# Mutating a nanobody against a Paracoccus monooxygenase

The target is an antibiotic biosynthesis monooxygenase from Paracoccus.

Target sequence: MGATSTYFQSEPSPMSCTCGHDHSAPTNLGRPEPKPGQIALSVKLICADMEQMKIALDHLPEHVALSRAEPGCLFFATAQSDDPLIWQIEELYADEAALDAHKERLASSAWAKVSAQLKREIERIDG

Starting nanobody, numbered sequentially rather than by an antibody scheme: QVQLVESGGGLVQAGGSLRLSCAASGFTSDRPYMAWFRRAPGKEREFVAAIRWSDGETFYTDSVKGRFTISRDHAKNTVSLQMNSLRPEDTAVYYCATGGDNRPFDYWGQGTRVTVSA

Backbone model:
Amino acid sequence: MGATSTYFQSEPSPMSCTCGHDHSAPTNLGRPEPKPGQIALSVKLICADMEQMKIALDHLPEHVALSRAEPGCLFFATAQSDDPLIWQIEELYADEAALDAHKERLASSAWAKVSAQLKREIERIDG
Amino acid sequence: QVQLVESGGGLVQAGGSLRLSCAASGFTSDRPYMAWFRRAPGKEREFVAAIRWSDGETFYTDSVKGRFTISRDHAKNTVSLQMNSLRPEDTAVYYCATGGDNRPFDYWGQGTRVTVSA
């Protein structure tokens, strides 16, 4: 009983994430809905085999960290889906200029180079 | 019929070890990989380790490298996961998986629970 205070805070947090939005929603990984002018991307990263999955395992964490460091990137998260070879990536950008800045950084990134052959299905959602 | 049966789960204290085993039966074709995945309470299923059946090449998620070892036994048609230096965050249901003719992971076992207490 002496540790009772630790257990009641496991779920759900009231919130305080950086964005203040629901983090329990598995389909969009807790990404906020885009406000007018903002741009969301929902991406399926599709690994054909274990060799391609190793690329994601080894390199996706750095891509996430660098994307989150972009001033106009408001949200960036990844998780494996129900099919373990498919990774879901959820992204939110402040405006078109922010998305363009992301694309420019991506074009010269280590991630773009090593992941070039991975298939992607991208859905763009404008606020 | 194709079946995967996991065993070896249980309760263990942090720092301890467990060995999981997965027996495969009913396959009529080669499978390229056998793998372990896990699902922690409240989290999505994640990859843990795999071994290529033909040559024994191994693959590990970063958080288990150096602590977990996947191995295969051709004669018994089994794959094992030796889990050392266990941590509370390793608590999960562990699933064995393999592919059929055209896909790497079509067949899944029912899972075996591993609980690591502090």

All structures and binding changes here are computed predictions, not experimental observations.

## Design 1: R31F

Taken on its own, R31F appears to be binding-neutral in the prediction. Position 31 is in the binder's CDR1, but neither arginine nor phenylalanine keeps up a contact with the target. That is probably why trading a positive charge for an aromatic ring matters so little. The starting design remains the running best.

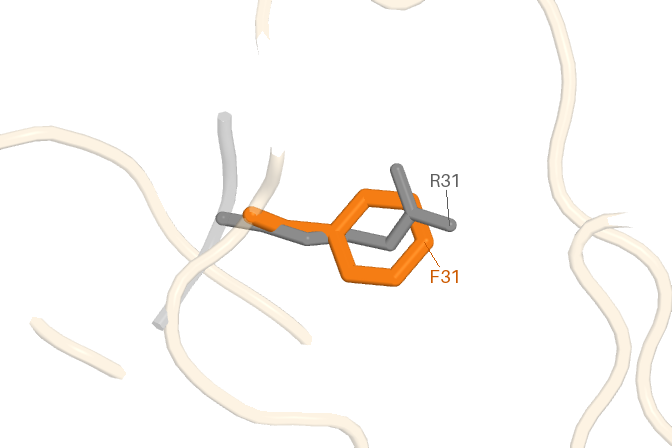
R31F, with the old side chain in gray and the new one in orange; target residues, otherwise blue, are too distant to be drawn. Only one of the repeated predictions is pictured each time, with dashes for its possible hydrogen bonds; a bond that most other predictions lack is treated as absent in the text.

## Design 2: F105Y

There is reason to expect that F105Y makes binding to the target weaker. Phe105, in the binder's CDR3, rests against target Met50 and Pro84, whereas the tyrosine variant cannot be placed with confidence. The only addition is a hydroxyl, which may be costly to bury between nonpolar residues. Phe105 stays.

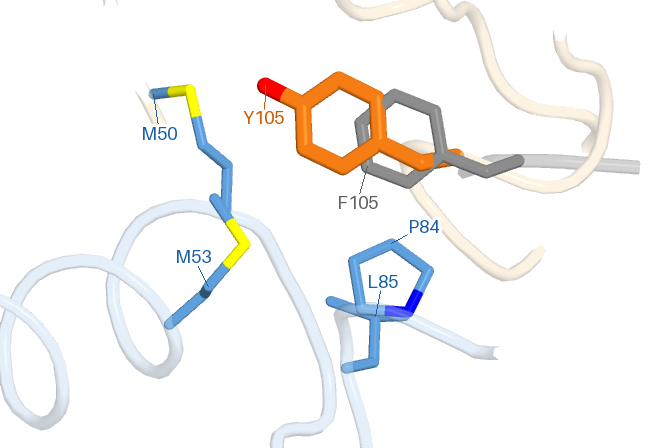
F105Y with target Met50, Met53, Pro84 and Leu85.

## Design 3: E57D

Against the running best, E57D is predicted to make the nanobody a far better binder. Glu57 in CDR2 sits near target Glu51, putting two negative charges together. Aspartate, one methylene shorter, forms a salt bridge with target Lys54 instead, and replacing repulsion with attraction plausibly explains much of the gain.

The pose also shifts. Binder Thr58 gains a backbone hydrogen bond to target Lys54, and binder Lys65 bonds to the backbone of target Leu57. In exchange, binder Phe47 loses its backbone hydrogen bond to target Gln80, and binder Glu44 approaches the like-charged target Asp82. E57D is carried forward.

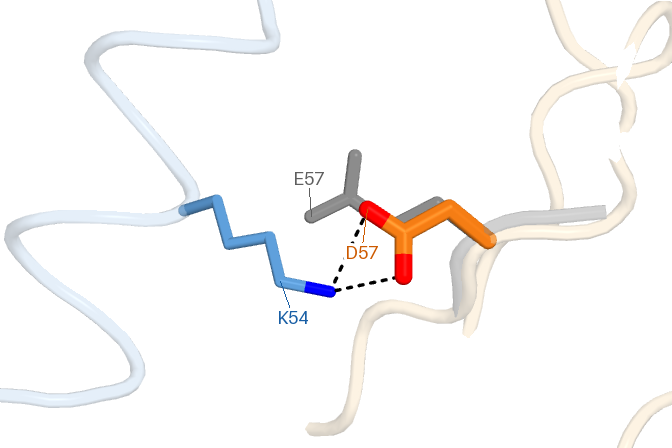
E57D with target Lys54.

## Design 4: Y33F and P104K

Given Y33F and P104K, the model would expect improved binding. In CDR1, Tyr33 lies against target Met50 and hydrogen-bonds to target Glu51; phenylalanine keeps only the packing. In CDR3, Pro104 touches target Met50 and Leu85, while lysine finds no lasting partner.

Locally these look like losses, but the pose moves, and binder Asn102 now packs against target Met50 and makes a backbone-to-backbone hydrogen bond with it. Removing proline may let the loop rearrange, although neither mutation can be credited separately. Both join the running best.

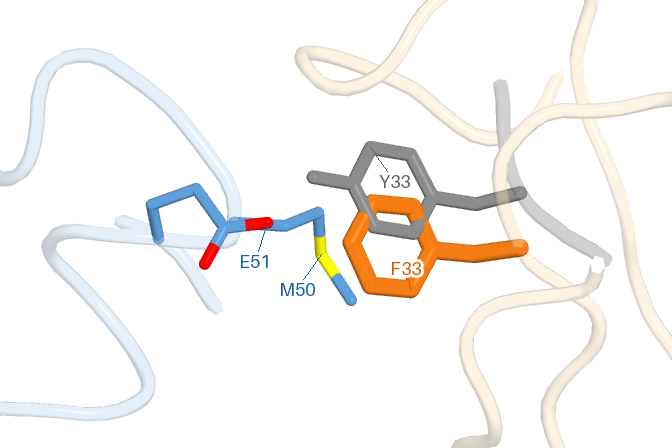
Y33F with target Met50 and Glu51.

## Design 5: N102R

With N102R, the binder is expected to bind less tightly. Asn102 in CDR3 packs against target Asp49 and Met50. Arginine keeps the Asp49 contact and the backbone hydrogen bond to Met50, but no longer packs against the methionine. That loss may be the cost, with no salt bridge to Asp49 appearing to offset it. The mutation is dropped.

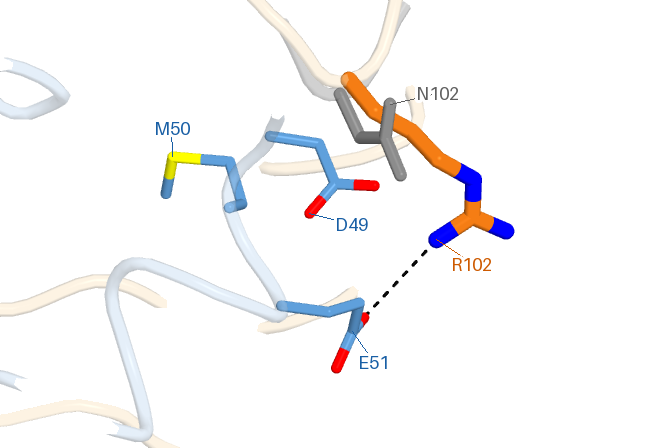
N102R with target Asp49, Met50 and Glu51.

## Design 6: R52N

Taken on its own, R52N appears to disfavor binding in the model. Arg52 in CDR2 forms a salt bridge with target Glu51, while the short, neutral asparagine makes no stable contact. As the pose shifts, binder Asn102 loses both its packing and its hydrogen bond with target Met50. A new salt bridge from binder Lys65 to target Asp58 seems insufficient to compensate, and Arg52 stays.

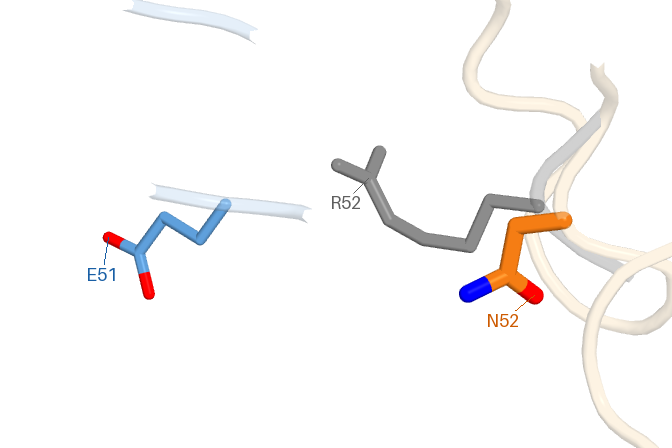
R52N with target Glu51.

## Design 7: D57Y

There is reason to expect that D57Y makes binding much weaker. In the running best, Asp57 of CDR2 only grazes target Lys54, yet tyrosine here leaves no reliable pose. So light a contact hardly explains the drop, though a bulky, uncharged ring may fit poorly where a small acid is comfortable. Asp57 is retained.

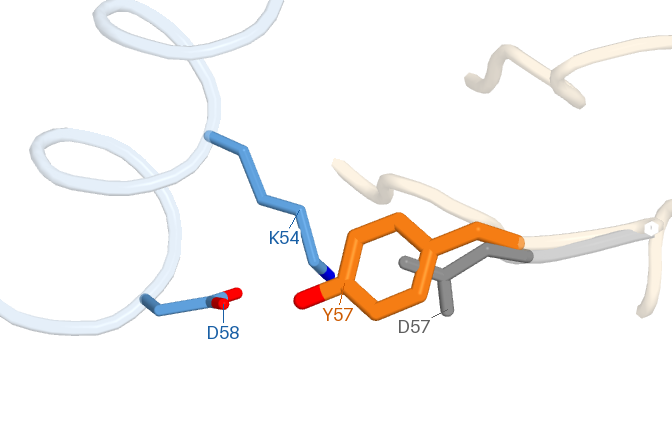
D57Y, overlaid on the earlier pose, with target Lys54 and Asp58.

## Design 8: R103N

Against the running best, R103N is predicted to leave a far poorer binder. Arg103 in CDR3 brushes target Ala48, Asp49 and Leu85, and asparagine brushes only Leu85. The damage is probably indirect: in the shifted pose, binder Asn102 loses its packing and backbone bond with target Met50, and binder Asp57 comes close to the negative charge of target Glu51. The running best is unchanged.

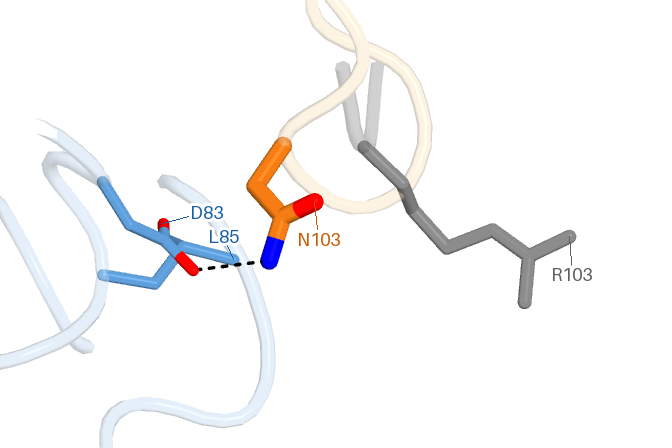
R103N with target Asp83 and Leu85.

## Design 9: R52Y

Given R52Y, the model would expect greatly diminished binding. The CDR2 salt bridge to target Glu51 disappears, and tyrosine lies against target Met50 with the nanobody in a different pose. An added hydrophobic contact apparently cannot make up for losing the charge pair and the earlier arrangement. Arg52 is kept.

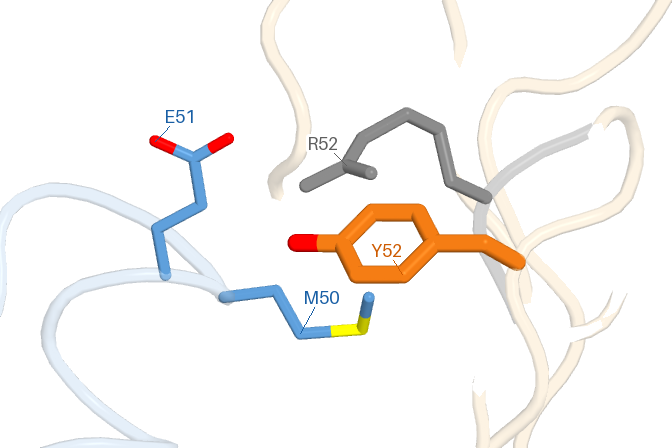
R52Y with target Met50 and Glu51.

## Design 10: R103L

With R103L, the binder is expected to bind far less tightly. Arginine at this CDR3 position makes only glancing contact with target Ala48, Asp49 and Leu85, but the leucine variant has no dependable pose. The contacts do not account for such a large loss; an effect on loop shape is one possibility. Leucine is not adopted.

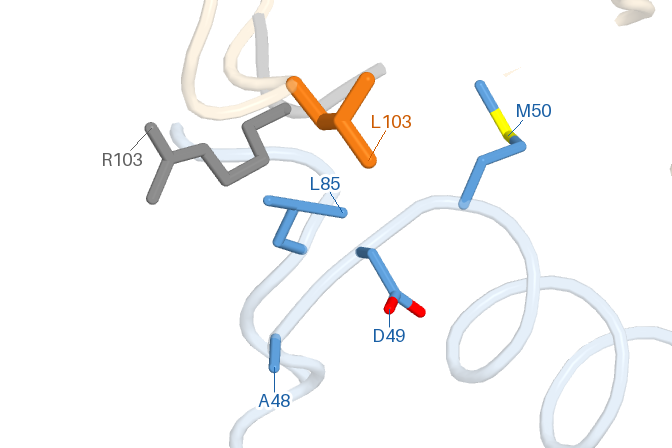
R103L with target Ala48, Asp49, Met50 and Leu85.

## Design 11: F33A

Taken on its own, F33A appears to strongly disfavor binding in the prediction. Alanine in CDR1 still touches target Met50, as phenylalanine does, but the pose shifts. Binder Asn102 and Phe105 both stop packing against that methionine, the Asn102 backbone bond breaks, and binder Asp57 nears the like-charged target Glu51. This suggests that the ring holds its neighbors in position around the methionine. Phe33 stays.

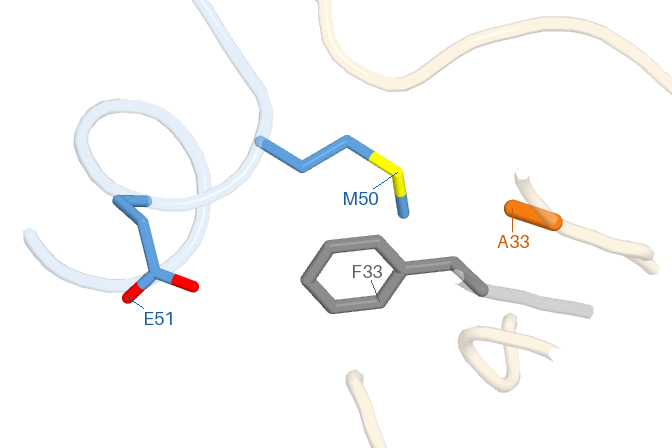
F33A with target Met50 and Glu51.

## Design 12: F33H and F59L

There is reason to expect that F33H and F59L together make binding much weaker. Phe33 in CDR1 contacts target Met50, and Phe59 in CDR2 spans target Met50, Lys54 and Leu57. The double mutant cannot be placed reliably. Histidine is more polar and leucine offers no flat ring, so either or both could spoil the packing. Neither is kept.

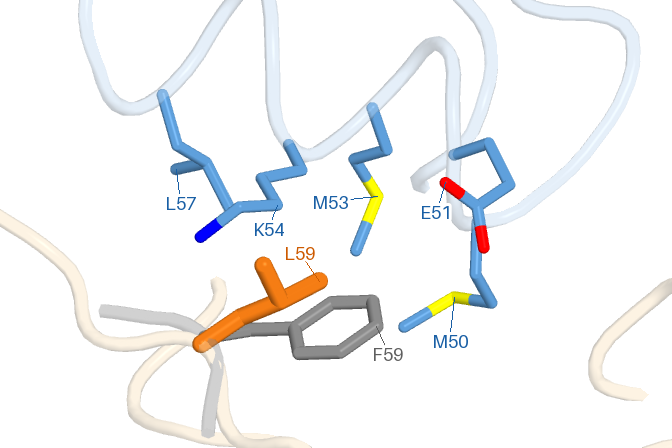
F59L with target Met50, Glu51, Met53, Lys54 and Leu57.

## Design 13: F33I

Against the running best, F33I is predicted to give a far poorer binder. Where Phe33 of CDR1 sits against target Met50, isoleucine yields no trustworthy pose. Isoleucine is hydrophobic too, so together with the alanine result this points to a need for the ring's size and shape. Phenylalanine remains.

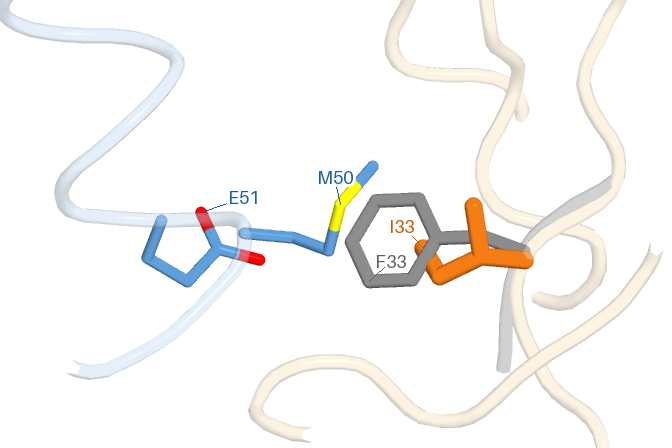
F33I, overlaid on the earlier pose, with target Met50 and Glu51.

## Design 14: R52F

Given R52F, the model would expect sharply diminished binding. Phenylalanine cannot reproduce the CDR2 salt bridge to target Glu51, and no convincing pose emerges. Asparagine, tyrosine and phenylalanine all remove the charge and all lose ground, with the rings perhaps adding a problem of fit. Arg52 stays.

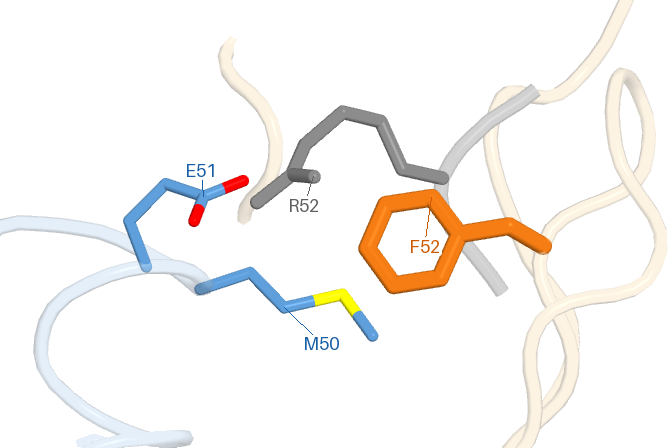
R52F with target Met50 and Glu51.

## Design 15: R103G

With R103G, the binder is expected to bind more tightly. Arginine's light contacts with target Ala48, Asp49 and Leu85 give way to light glycine contacts with target Met50, Pro84 and Leu85. The pose shifts, and binder Asp101 takes over the backbone-to-backbone hydrogen bond with target Met50 from binder Asn102, which also stops packing there.

Since asparagine and leucine fare badly at position 103, simply removing arginine is unlikely to be the reason. Glycine may allow CDR3 a backbone shape that other residues resist. R103G is carried forward.

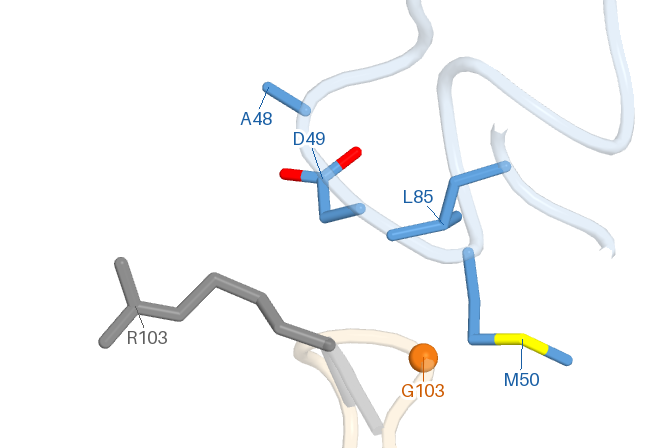
R103G with target Ala48, Asp49, Met50 and Leu85.

## Design 16: F105R

Taken on its own, F105R appears to heavily disfavor binding in the model. Phe105 in CDR3 leans on target Met50, and with arginine there the binder's placement becomes uncertain. As with tyrosine, the likely trouble is a polar group at a nonpolar contact, this time carrying a full charge. Phe105 is retained.

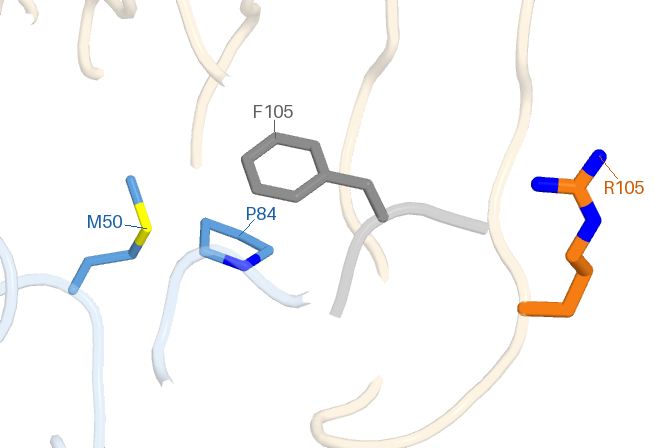
F105R, overlaid on the earlier pose, with target Met50 and Pro84.

## Design 17: T58N and N102D

There is reason to expect that T58N and N102D together make binding neither stronger nor weaker. In CDR2, asparagine keeps threonine's backbone hydrogen bond to target Lys54. In CDR3, residue 102 now only skims target Ala48, Asp49 and Leu85, whether it is asparagine or aspartate. The unchanged contacts fit the neutral result, and the pair is not carried forward.

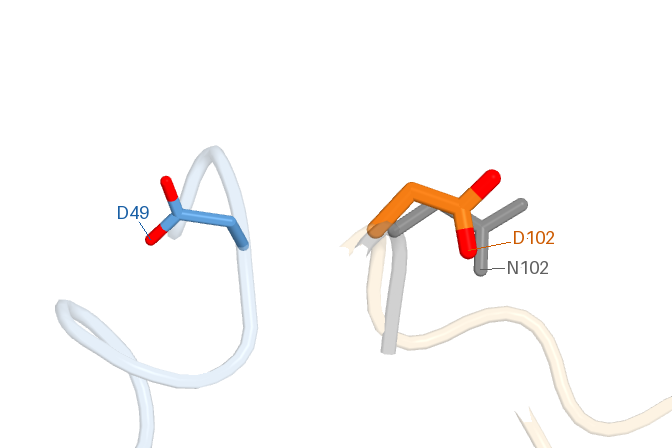
N102D with target Asp49.

## Design 18: D101R

Against the running best, D101R is predicted to leave binding essentially unchanged. The pose shifts, but arginine at this CDR3 position makes the same backbone-to-backbone hydrogen bond with target Met50 as aspartate. A main-chain contact probably explains why even a charge reversal is tolerated. Asp101 stays.

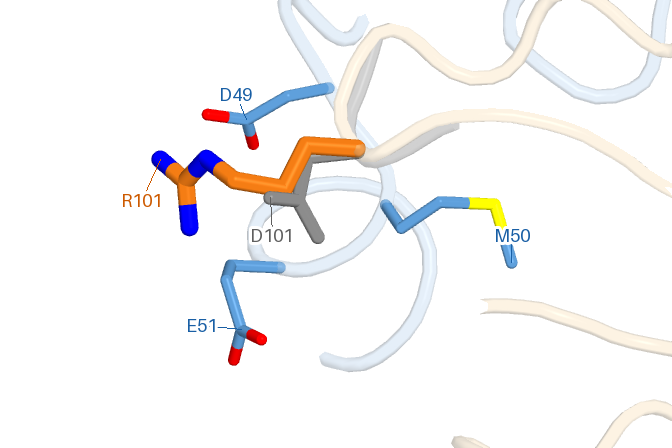
D101R with target Asp49, Met50 and Glu51.

## The overall best: Y33F, E57D, R103G and P104K

Design 15 is the overall best. It has a confidently modelled interface and is predicted to bind far better than the starting nanobody.

Final sequence: QVQLVESGGGLVQAGGSLRLSCAASGFTSDRPFMAWFRRAPGKEREFVAAIRWSDGDTFYTDSVKGRFTISRDHAKNTVSLQMNSLRPEDTAVYYCATGGDNGKFDYWGQGTRVTVSA

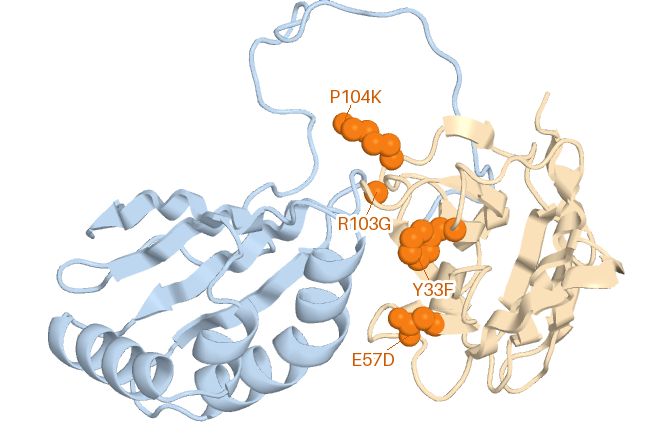
The whole final complex, with the target in pale blue, the binder in pale orange and the side chains that differ from the start as orange spheres.

The predictions favor a binder that surrounds Met50, on a target helix, with phenylalanines at positions 33, 59 and 105, although the effect of position 59 is never isolated. The framework extends this packing, with binder Phe47 on target Met53 and Leu57, binder Phe37 on target Pro84, and binder Asp62 on target Pro61. These framework positions are untested.

In CDR2, they favor a short acid at 57 to pair with target Lys54. Nearby, the backbone at binder position 58 hydrogen-bonds to that lysine, and binder Lys65 bonds to the backbone of target Leu57. Arginine is preferred at 52, though its earlier salt bridge to target Glu51 is not among the final contacts. In CDR3, they favor glycine at 103 and a backbone bond to target Met50, made from position 101 by either aspartate or arginine.

The changes the predictions advise against are glutamate or tyrosine at 57, uncharged replacements at 52, asparagine or leucine at 103, and arginine at 102 while that position packs against the target. They also argue strongly for protecting the contacts around target Met50, by keeping the phenyl ring at binder position 33 and avoiding polar or charged groups at 105.